# Side-chain changes in a nanobody modelled against glycine cleavage system H protein

The most distinctive residue of the site was an exposed lysine, the one that carries the lipoyl cofactor in glycine cleavage system H protein. A nanobody was modelled against this lysine and the neighboring strands, loops and helices of that target.

Target sequence: MALIKYTEDHEYISVEDGVGTIGITDYAQGKLGDVTFVELPKIGEKVKQGQPIAVVESVKAASDIYSPVSGEVVEINEILNDKPELINQEPEAGAWIYKLTLSDVAELDKLMDQDAYLAYASAEG

Starting nanobody: QVQLVESGGALVQPGGSLRLSCAASGFSISFHSARWYRQAPGKEREWVAGMTAIYGSTSYEDSVKGRFTISRDDARNTVYLQMNSLKPEDTAVYYCNVKRVEEYWGQGTQVTVSS

Backbone model:
């Protein structure tokens, strides 16, 4: 079963067998508006918790995606090169952005579970 | 003519504070992700801080958390980095970077923290 965690920056991570799947939340895609482009990371790229790793661009703005955890990128969702609007349609499902192997599992303890995140996002408005 | 110009770099003593500015001209920064990078002598350029445009999320490299604050003033078309409790390890050239469709870099401003 996957463990799902969230950041204050509106990213999610779903962890299964030491591999995390990362994307942005439904709240985040709603705030961004129509997504027109996603800049994906490179397979093999190493990232530390909180570092920018990808960019989601909409008709309104560009948003850096900050990595929820430290790790090494092992997979990217290349469908987003052709269909970036999938971010708006299935942000927490088919429109995952990248996967990484976690280098520090303890970093997950600092992240929010779903109930905490929904309260946090609701309070932001 | 598109331009980013950093300013505010100086020589300061450990424990001091500086505020860096990054003024944009020729375009509006209102909808760009804003970032600060730094490069110490002999080291790779490293990301320091970032701020998204729409929902204003901020993120910081671990060694500067709690000491540095990124902000922006869209009316002045400027990005800032407030640096407090400066350490000799913060000595570097600091670069402003903004990203949307195109990516723009400033020329850098030198921060030196030394007794």
């Amino acid at each position: 079963m996957a463990l799902i965690k969230y950041t204050e920056d509106h990213e999610y991570i779903s962890v299964e067998d030491g591999v995390g799947t990362i994307g942005i939340t439904d709240y985040a895609q709603g705030k961004l508006g129509d997504v027109t482009f996603v800049e994906l990371p490179k397979i093999g790229e190493k990232v530390k918790q909180g570092q920018p790793i990808a960019v989601v661009e909409s008709v309104k703005a560009a948003s850096d995606i900050y990595s929820p955890v430290s790790g090494e990128v092992v997979e990217i969702n290349e469908i987003l090169n052709d269909k970036p609007e999938l971010i708006n349609q299935e942000p927490e499902a088919g429109a995952w952005i990248y996967k990484l192997t976690l280098s520090d599992v303890a970093e997950l303890d600092k992240l929010m579970d779903q109930d905490a995140y929904l309260a946090y996002a609701s309070a932001e408005g | 003519q598109v331009q980013l110009v950093e300013s505010g770099g100086a020589l300061v003593q450990p424990g001091g504070s500086l505020r860096l500015s990054c003024a944009a001209s020729g375009f509006s920064i209102s909808f760009h992700s804003a970032r600060w990078y730094r490069q110490a002598p002999g080291k790779e350029r490293e990301w320091v801080a970032g701020m998204t445009a729409i929902y204003g999320s901020t993120s910081y490299e671990d060694s500067v958390k709690g000491r540095f604050t990124i902000s922006r003033d869209d009316a002045r078309n400027t990005v800032y980095l407030q640096m407090n409790s400066l350490k000799p390890e913060d000595t570097a050239v600091y670069y402003c970077n903004v990203k949307r469709v195109e990516e723009y870099w400033g020329q850098g401003t030198q921060v030196t923290v030394s007794s």

All structures and binding changes described here were computational predictions, not observations. Residues were numbered sequentially along each chain, without an antibody numbering scheme.

In the starting design, the binder's CDR1 lay against that lysine, Lys60, and the target's following residues through Asp64. CDR2 reached the target's Asp9, Tyr66 and the helix bearing Ala28, while CDR3 formed a salt bridge to the target's Glu39. Each trial changed binder residues in the current lead, the best design so far, and was compared with it.

## Trial 1: Trp50 and Tyr101

Tryptophan in place of Gly50 (CDR2), with tyrosine in place of Val101 (CDR3), was strongly disfavored by the calculation. The binder's Gly50 had hydrogen-bonded through its backbone to the target's Tyr66, while Val101 only grazed the target's Glu57. The variant could not be placed reliably, possibly because an indole ring found no room where glycine had fitted.

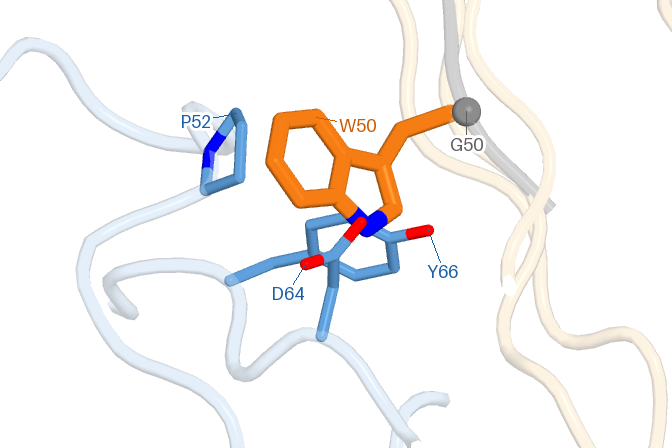
Tryptophan in place of Gly50, laid onto the earlier pose near target Pro52, Asp64 and Tyr66, with the old side chain gray, the new one orange and target residues blue. Each close-up shows one of several predicted models, with close polar atoms joined by dashes; the text goes by what most predictions agree on, which may be fewer bonds.

## Trial 2: Phe33 and Asn100

Phenylalanine in place of Ser33 (CDR1) and asparagine in place of Arg100 (CDR3) were expected to hurt considerably. Ser33 had hydrogen-bonded to the target backbone at Ala62 and Asp64, and Arg100 at Val59. No dependable pose emerged. Phenylalanine lacks serine's hydroxyl and asparagine lacks arginine's reach, so either could have contributed.

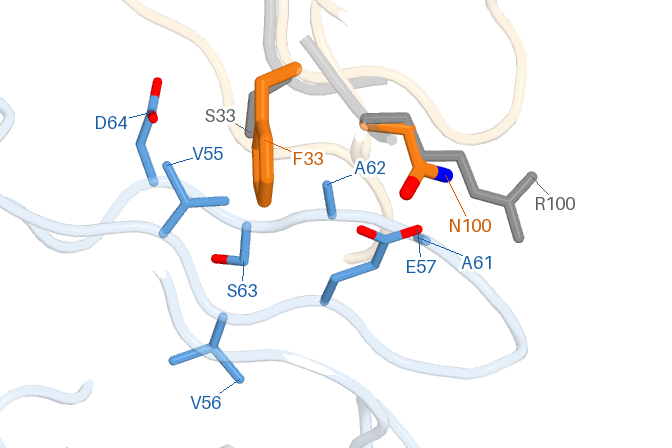
Phenylalanine in place of Ser33 and asparagine in place of Arg100, laid onto the earlier pose near target Glu57 and Ala61 through Asp64.

## Trial 3: Leu52 and Thr57

The calculation favored leucine in place of Thr52 with threonine in place of Ser57, both in CDR2. Thr52 had rested on the target's Ser63 and Tyr66, whereas leucine covered Asp9, Asp64 and Tyr66. Thr57 hydrogen-bonded to the target's Asp9, which serine had merely lain against. These gains apparently outweighed the loss of hydrogen bonds from the binder's Ser33 and Tyr55 to the target's Ala62 and Ser63, respectively. The variant became the current lead.

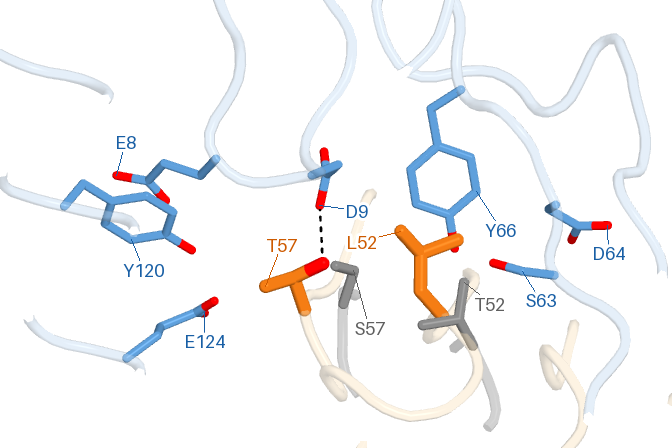
Leucine in place of Thr52 and threonine in place of Ser57, with target Asp9, Ser63, Asp64 and Tyr66.

## Trial 4: Phe55 and Met100

Phenylalanine in place of Tyr55 (CDR2), with methionine in place of Arg100, was expected to help. The ring kept its contacts with the target's His10, Ala28 and Lys31 and added Leu32, while giving up a hydrogen bond to the Ala28 backbone. This partly nonpolar patch may have suited a ring with no hydroxyl to bury. Arg100 had by then only skimmed the target, as did methionine. Both changes were carried forward.

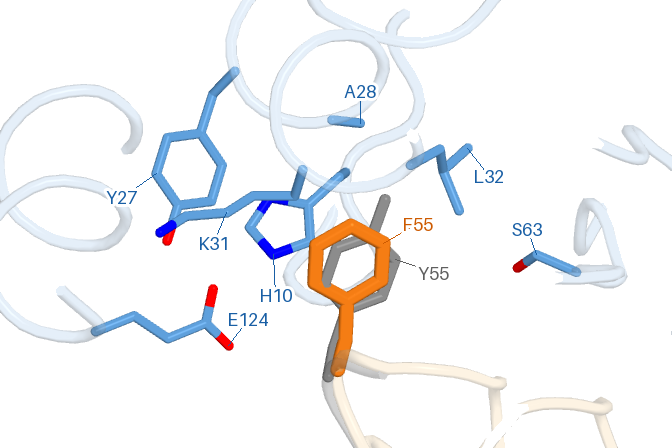
Phenylalanine in place of Tyr55, with target His10, Ala28, Lys31 and Leu32.

## Trial 5: Gly57 and Glu59

Glycine in place of Thr57 and glutamate in place of Ser59, both in CDR2, were heavily disfavored. Thr57 had hydrogen-bonded to the target's Asp9, and Ser59 to the backbone of the target's Gly50 while lying against Tyr66. Neither replacement held a steady contact, and the pose shifted. Removing both hydroxyls and adding negative charge near an acidic loop probably loosened this edge of the interface.

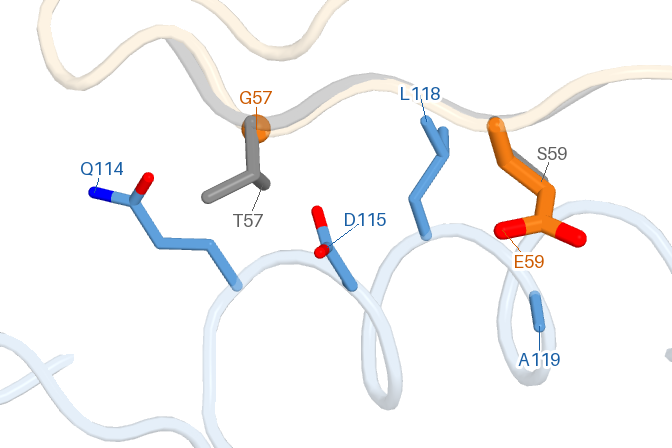
Glycine in place of Thr57 and glutamate in place of Ser59, with the old binder laid onto the new pose near target Gln114, Asp115, Leu118 and Ala119.

## Trial 6: Thr52 and Arg55

A large penalty was predicted for threonine in place of Leu52 with arginine in place of Phe55. Leucine had covered the target's Asp9, Asp64 and Tyr66, and phenylalanine the patch around Ala28, but the variant had no credible pose. Since the starting design had accommodated Thr52, the likelier cause was a positive charge brought to a partly nonpolar patch beside the target's Lys31.

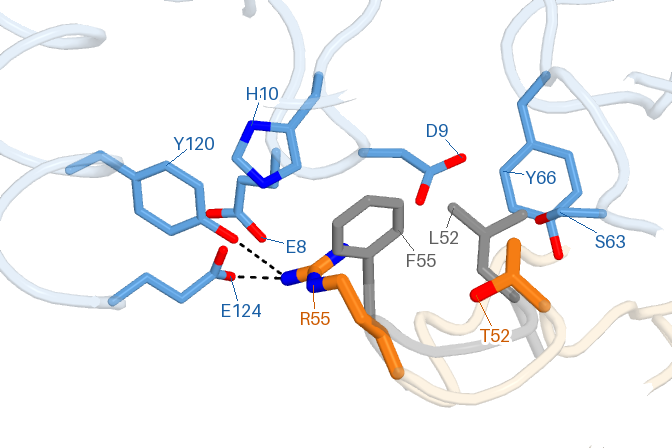
Threonine in place of Leu52 and arginine in place of Phe55, with target Glu8, Asp9, His10, Ser63 and Tyr66.

## Trial 7: Arg53 and Gln99

Arginine in place of Ala53 (CDR2), together with glutamine in place of Lys99 (CDR3), was expected to hurt greatly. Ala53 had sat against the target's Ser63, while Lys99 lay on the target's Val55 and formed the salt bridge to Glu39. The model could not position the variant with confidence. Neutral glutamine cannot make that bridge, and arginine may have crowded alanine's space.

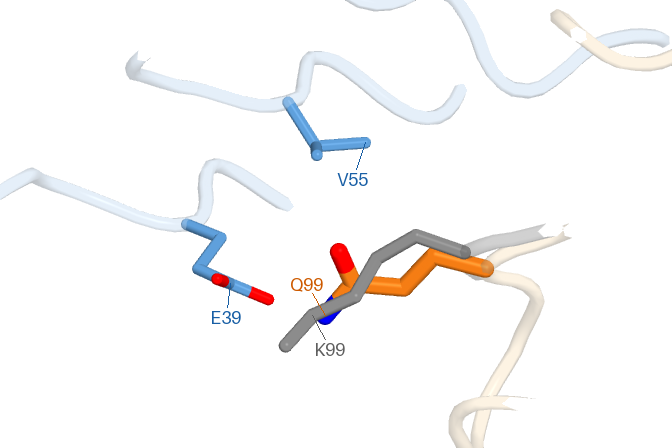
Glutamine in place of Lys99, laid onto the earlier pose near target Glu39 and Val55.

## Trial 8: Asn53 and Arg58

The calculation strongly disfavored asparagine in place of Ala53 with arginine in place of Thr58 (CDR2). Again, no reliable pose was found. Thr58 had only brushed the target's Asp9 and Tyr66, so a tight fit at position 53, against the target's Ser63, was a plausible but unisolated cause.

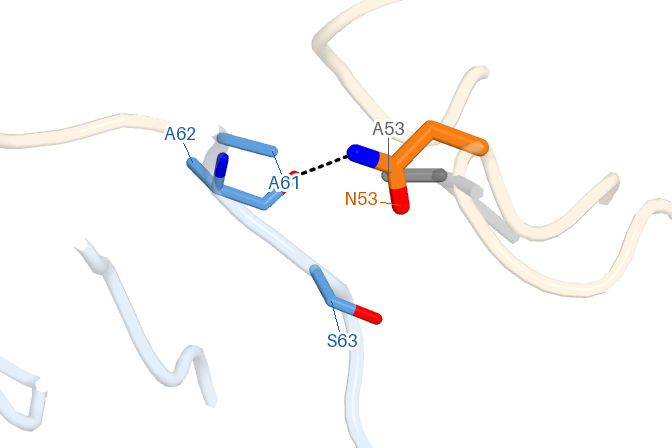
Asparagine in place of Ala53, with target Ala61, Ala62 and Ser63.

## Trial 9: Ala32 and Lys101

Alanine in place of His32 (CDR1) and lysine in place of Val101 were favored by the calculation. Position 32 grazed the target's Ala62 before and after. Lys101 kept valine's backbone hydrogen bond to the target's Glu57 and added packing against Phe37. Its long carbon chain could lie on that ring, and its charge may have suited the acidic surroundings. The pair joined the current lead.

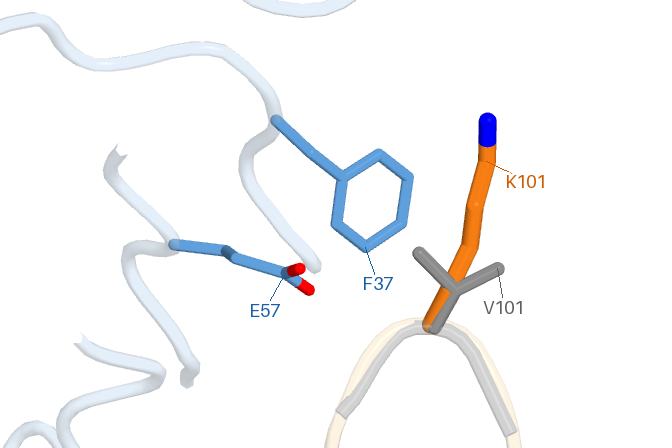
Lysine in place of Val101, with target Phe37 and Glu57.

## Trial 10: Pro52 and Pro53

Proline in place of both Leu52 and Ala53 was expected to hurt. Pro53 packed on the target's Ala61 through Ser63 more closely than alanine had, but Pro52 kept only Tyr66 among leucine's partners. Despite a new salt bridge from the binder's Lys99 to the target's Glu57, the binder's Gly50 lost its hydrogen bond to Tyr66. Consecutive prolines may have constrained CDR2 unfavorably.

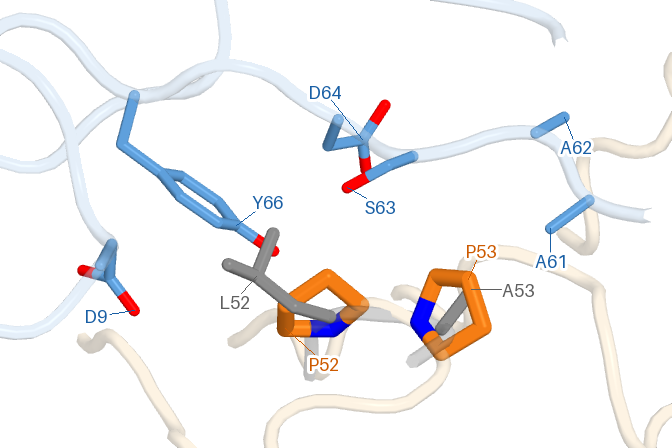
Proline in place of Leu52 and Ala53, with target Asp9, Ala61 through Asp64, and Tyr66.

## Trial 11: Ala52 and Tyr55

Alanine in place of Leu52, with tyrosine in place of Phe55, was sharply disfavored. Ala52 gained a backbone hydrogen bond to the target's Tyr66, but the binder's Gly50 lost its own, and alanine no longer reached Asp9 or Asp64. Tyr55 recovered its hydrogen bond to the target's Ala28, which evidently did not compensate.

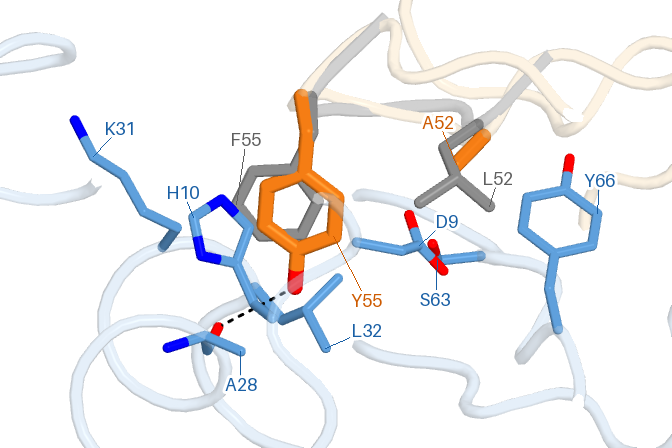
Alanine in place of Leu52 and tyrosine in place of Phe55, with target Asp9, His10, Ala28, Lys31 and Tyr66.

## Trial 12: Asp33 and Ile51

Aspartate in place of Ser33 and isoleucine in place of Met51 (CDR2) were expected to do substantial harm. Asp33 retained serine's hydrogen bonds but put a negative charge beside the target's Asp64, a likely repulsion. Ile51 lost methionine's backbone hydrogen bond to the target's Tyr66, and the binder's Gly50 and Ser59 also lost their hydrogen bonds.

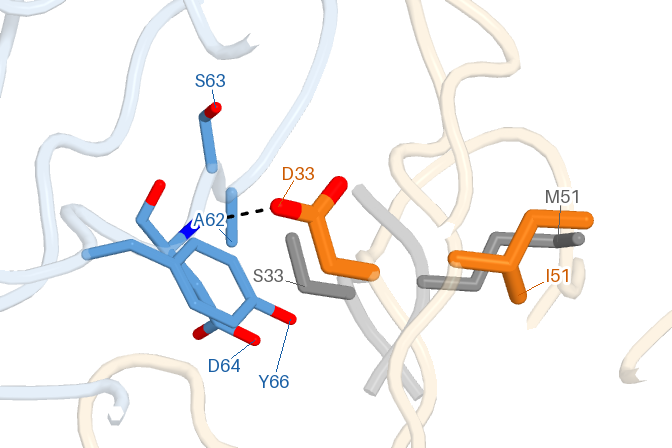
Aspartate in place of Ser33 and isoleucine in place of Met51, with target Ala62, Ser63, Asp64 and Tyr66.

## Trial 13: Tyr54 and Ile100

The calculation disfavored tyrosine in place of Ile54 (CDR2) with isoleucine in place of Met100. Tyr54 rested on the target's Lys31 instead of Ala61. Ile100 only grazed the target's Ala62, where methionine had by then been packing, and the binder's Lys101 lost its hydrogen bond to Glu57. The hold on the target's Glu57 to Ala62 stretch thus appeared looser.

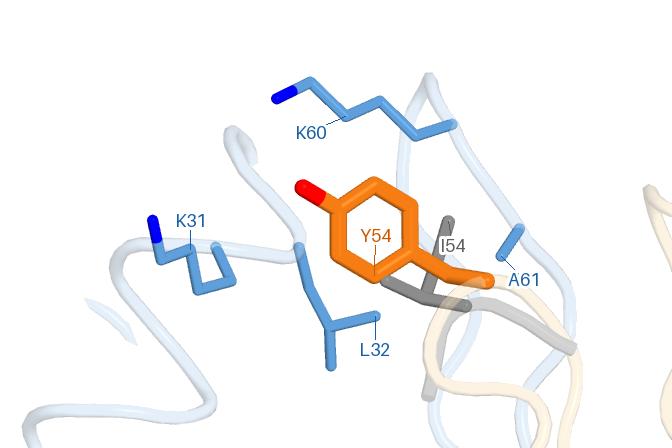
Tyrosine in place of Ile54, with target Lys31, Leu32, Lys60 and Ala61.

## Trial 14: Asn33 and Tyr58

Asparagine in place of Ser33, alongside tyrosine in place of Thr58, was expected to hurt badly. Asn33 added a hydrogen bond to the target's Asp64 side chain but lost the backbone pairing with Ala62, and Tyr58 found no steady partner. The binder's Gly50 and Met51 both lost their bonds to the target's Tyr66, suggesting that CDR2 had been unseated.

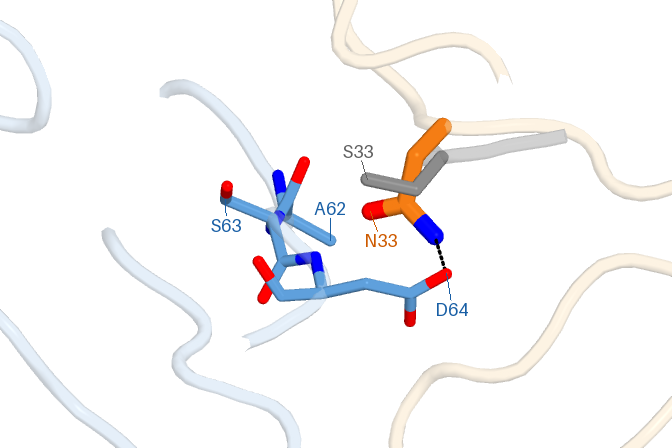
Asparagine in place of Ser33, with target Ala62, Ser63 and Asp64.

## Trial 15: Lys33 and Trp58

Lysine in place of Ser33 and tryptophan in place of Thr58 were strongly disfavored. Although lysine could in principle pair with the target's Asp64, which serine had contacted, no trustworthy pose resulted. Without one, contacts could not show which change was responsible.

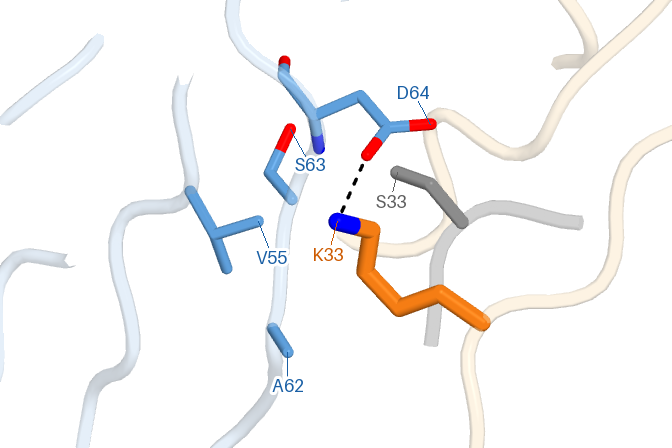
Lysine in place of Ser33, with target Val55, Ala62, Ser63 and Asp64.

## Trial 16: Gly31 and Tyr32

Glycine in place of Phe31 (CDR1), with tyrosine in place of Ala32, was expected to hurt. The backbone pairing with the target's Ala62 survived, but the ring's packing on Glu57, Lys60, Ala61 and Ala62 vanished, and CDR3 contacts loosened. Tyr32 settled against the target's Ala62, apparently too little to replace that coverage.

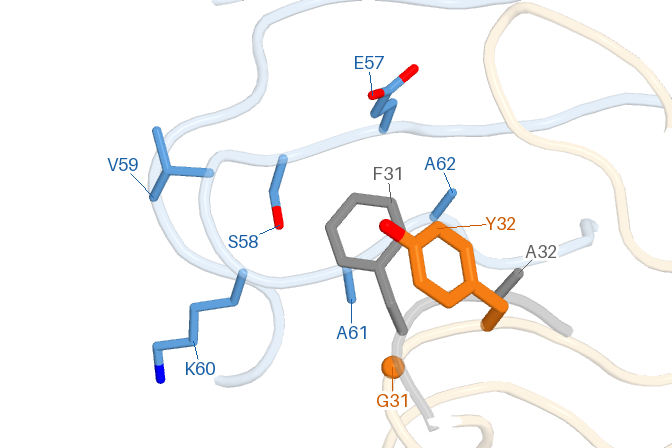
Glycine in place of Phe31 and tyrosine in place of Ala32, with target Glu57 through Ala62.

## Trial 17: Arg57 and Phe59

The calculation heavily disfavored arginine in place of Thr57 with phenylalanine in place of Ser59. Arg57 formed a salt bridge to the target's Glu8, and Phe59 packed on the target's Asp9, Gly50 and Tyr66. However, the hydrogen bonds made by both former residues disappeared, as did those from the binder's Gly50 and Met51 to Tyr66. The added bulk may have lifted CDR2 out of position.

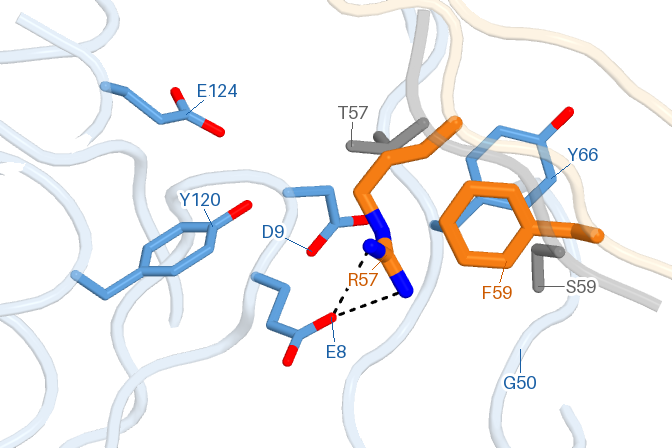
Arginine in place of Thr57 and phenylalanine in place of Ser59, with target Glu8, Asp9, Gly50 and Tyr66.

## Trial 18: Tyr55 and Ile58

Tyrosine in place of Phe55 and isoleucine in place of Thr58 were expected to hurt severely. Tyr55 kept the ring's packing and hydrogen-bonded to the target's Ala28 backbone, while Ile58 lost only threonine's glancing contacts. These small differences did not explain so large a penalty.

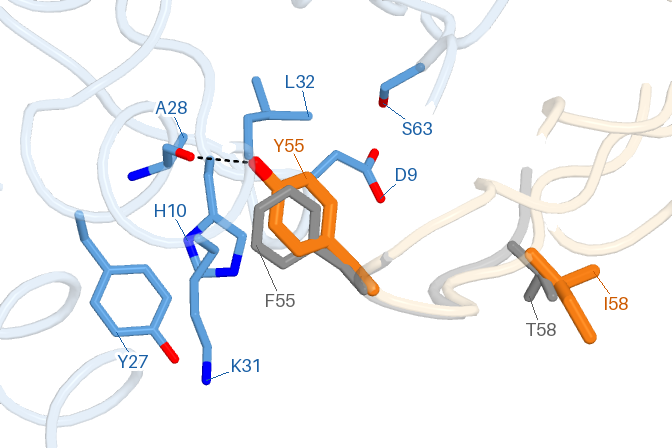
Tyrosine in place of Phe55 and isoleucine in place of Thr58, with target Asp9, His10, Ala28 and Lys31.

## Trial 19: Met31 and Arg33

Methionine in place of Phe31, with arginine in place of Ser33, was disfavored by the calculation. Met31 packed only on the target's Ala61, covering less than the ring had. Arg33 traded serine's hydrogen bond to the Asp64 backbone for a salt bridge to that target residue, while the binder's Met100 and Lys101 lost contacts. Arginine found room at position 33, so size alone seemed unlikely to explain the other results there.

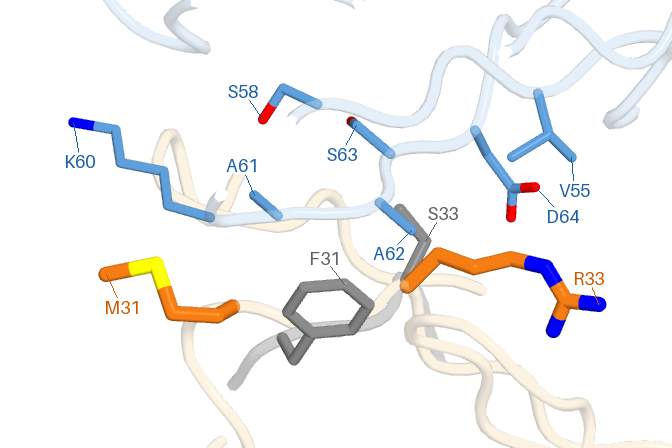
Methionine in place of Phe31 and arginine in place of Ser33, with target Lys60 through Asp64.

## The final design and the target's preferences

The best design overall was that of trial 9. It carried Ala32, Leu52, Phe55, Thr57, Met100 and Lys101, had a confidently modelled interface, and was strongly favored over the start by the calculation.

Final nanobody: QVQLVESGGALVQPGGSLRLSCAASGFSISFASARWYRQAPGKEREWVAGMLAIFGTTSYEDSVKGRFTISRDDARNTVYLQMNSLKPEDTAVYYCNVKMKEEYWGQGTQVTVSS

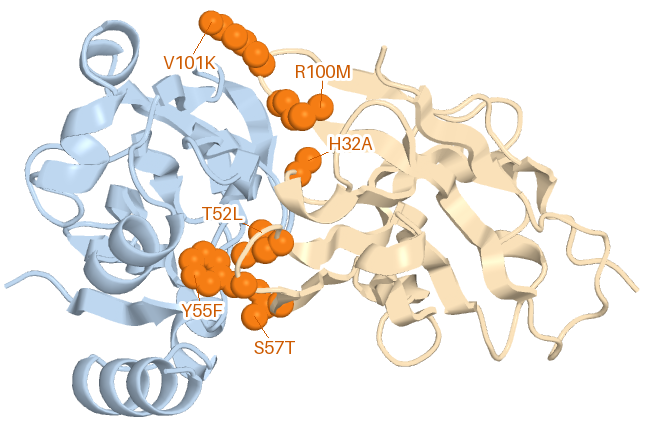
The final complex, with the target pale blue, the binder pale orange and side chains that differ from the start as orange spheres.

Because changes came in pairs, preferences at individual positions remained inferences. In CDR1, the predictions favored an aromatic ring at binder position 31 over the target's Lys60 and Ala61, and serine at 33 against the Ala62 to Asp64 backbone. In CDR2, they favored leucine at 52 beside the target's Tyr66, alanine at 53, isoleucine at 54, phenylalanine at 55 on the Ala28 helix, and small hydroxyl-bearing residues at 57 and 59. The binder's Arg35 and Lys99 supplied positive partners for the target's Asp64 and Glu39, framework Trp47 covered the target's Gly50 to Pro52, and Met100 and Lys101 packed on the target's Ala62 and Phe37.

The predictions argued against bulk at binder positions 50, 53 and 59, acidic residues near the target's Asp9 or Asp64, arginine at binder position 55, and replacing the binder's Thr58, although its contacts did not explain why. They favored preserving the backbone hydrogen bonds from the binder's Gly50 and Met51 to the target's Tyr66, since every variant that disrupted these was disfavored, even when it gained a salt bridge.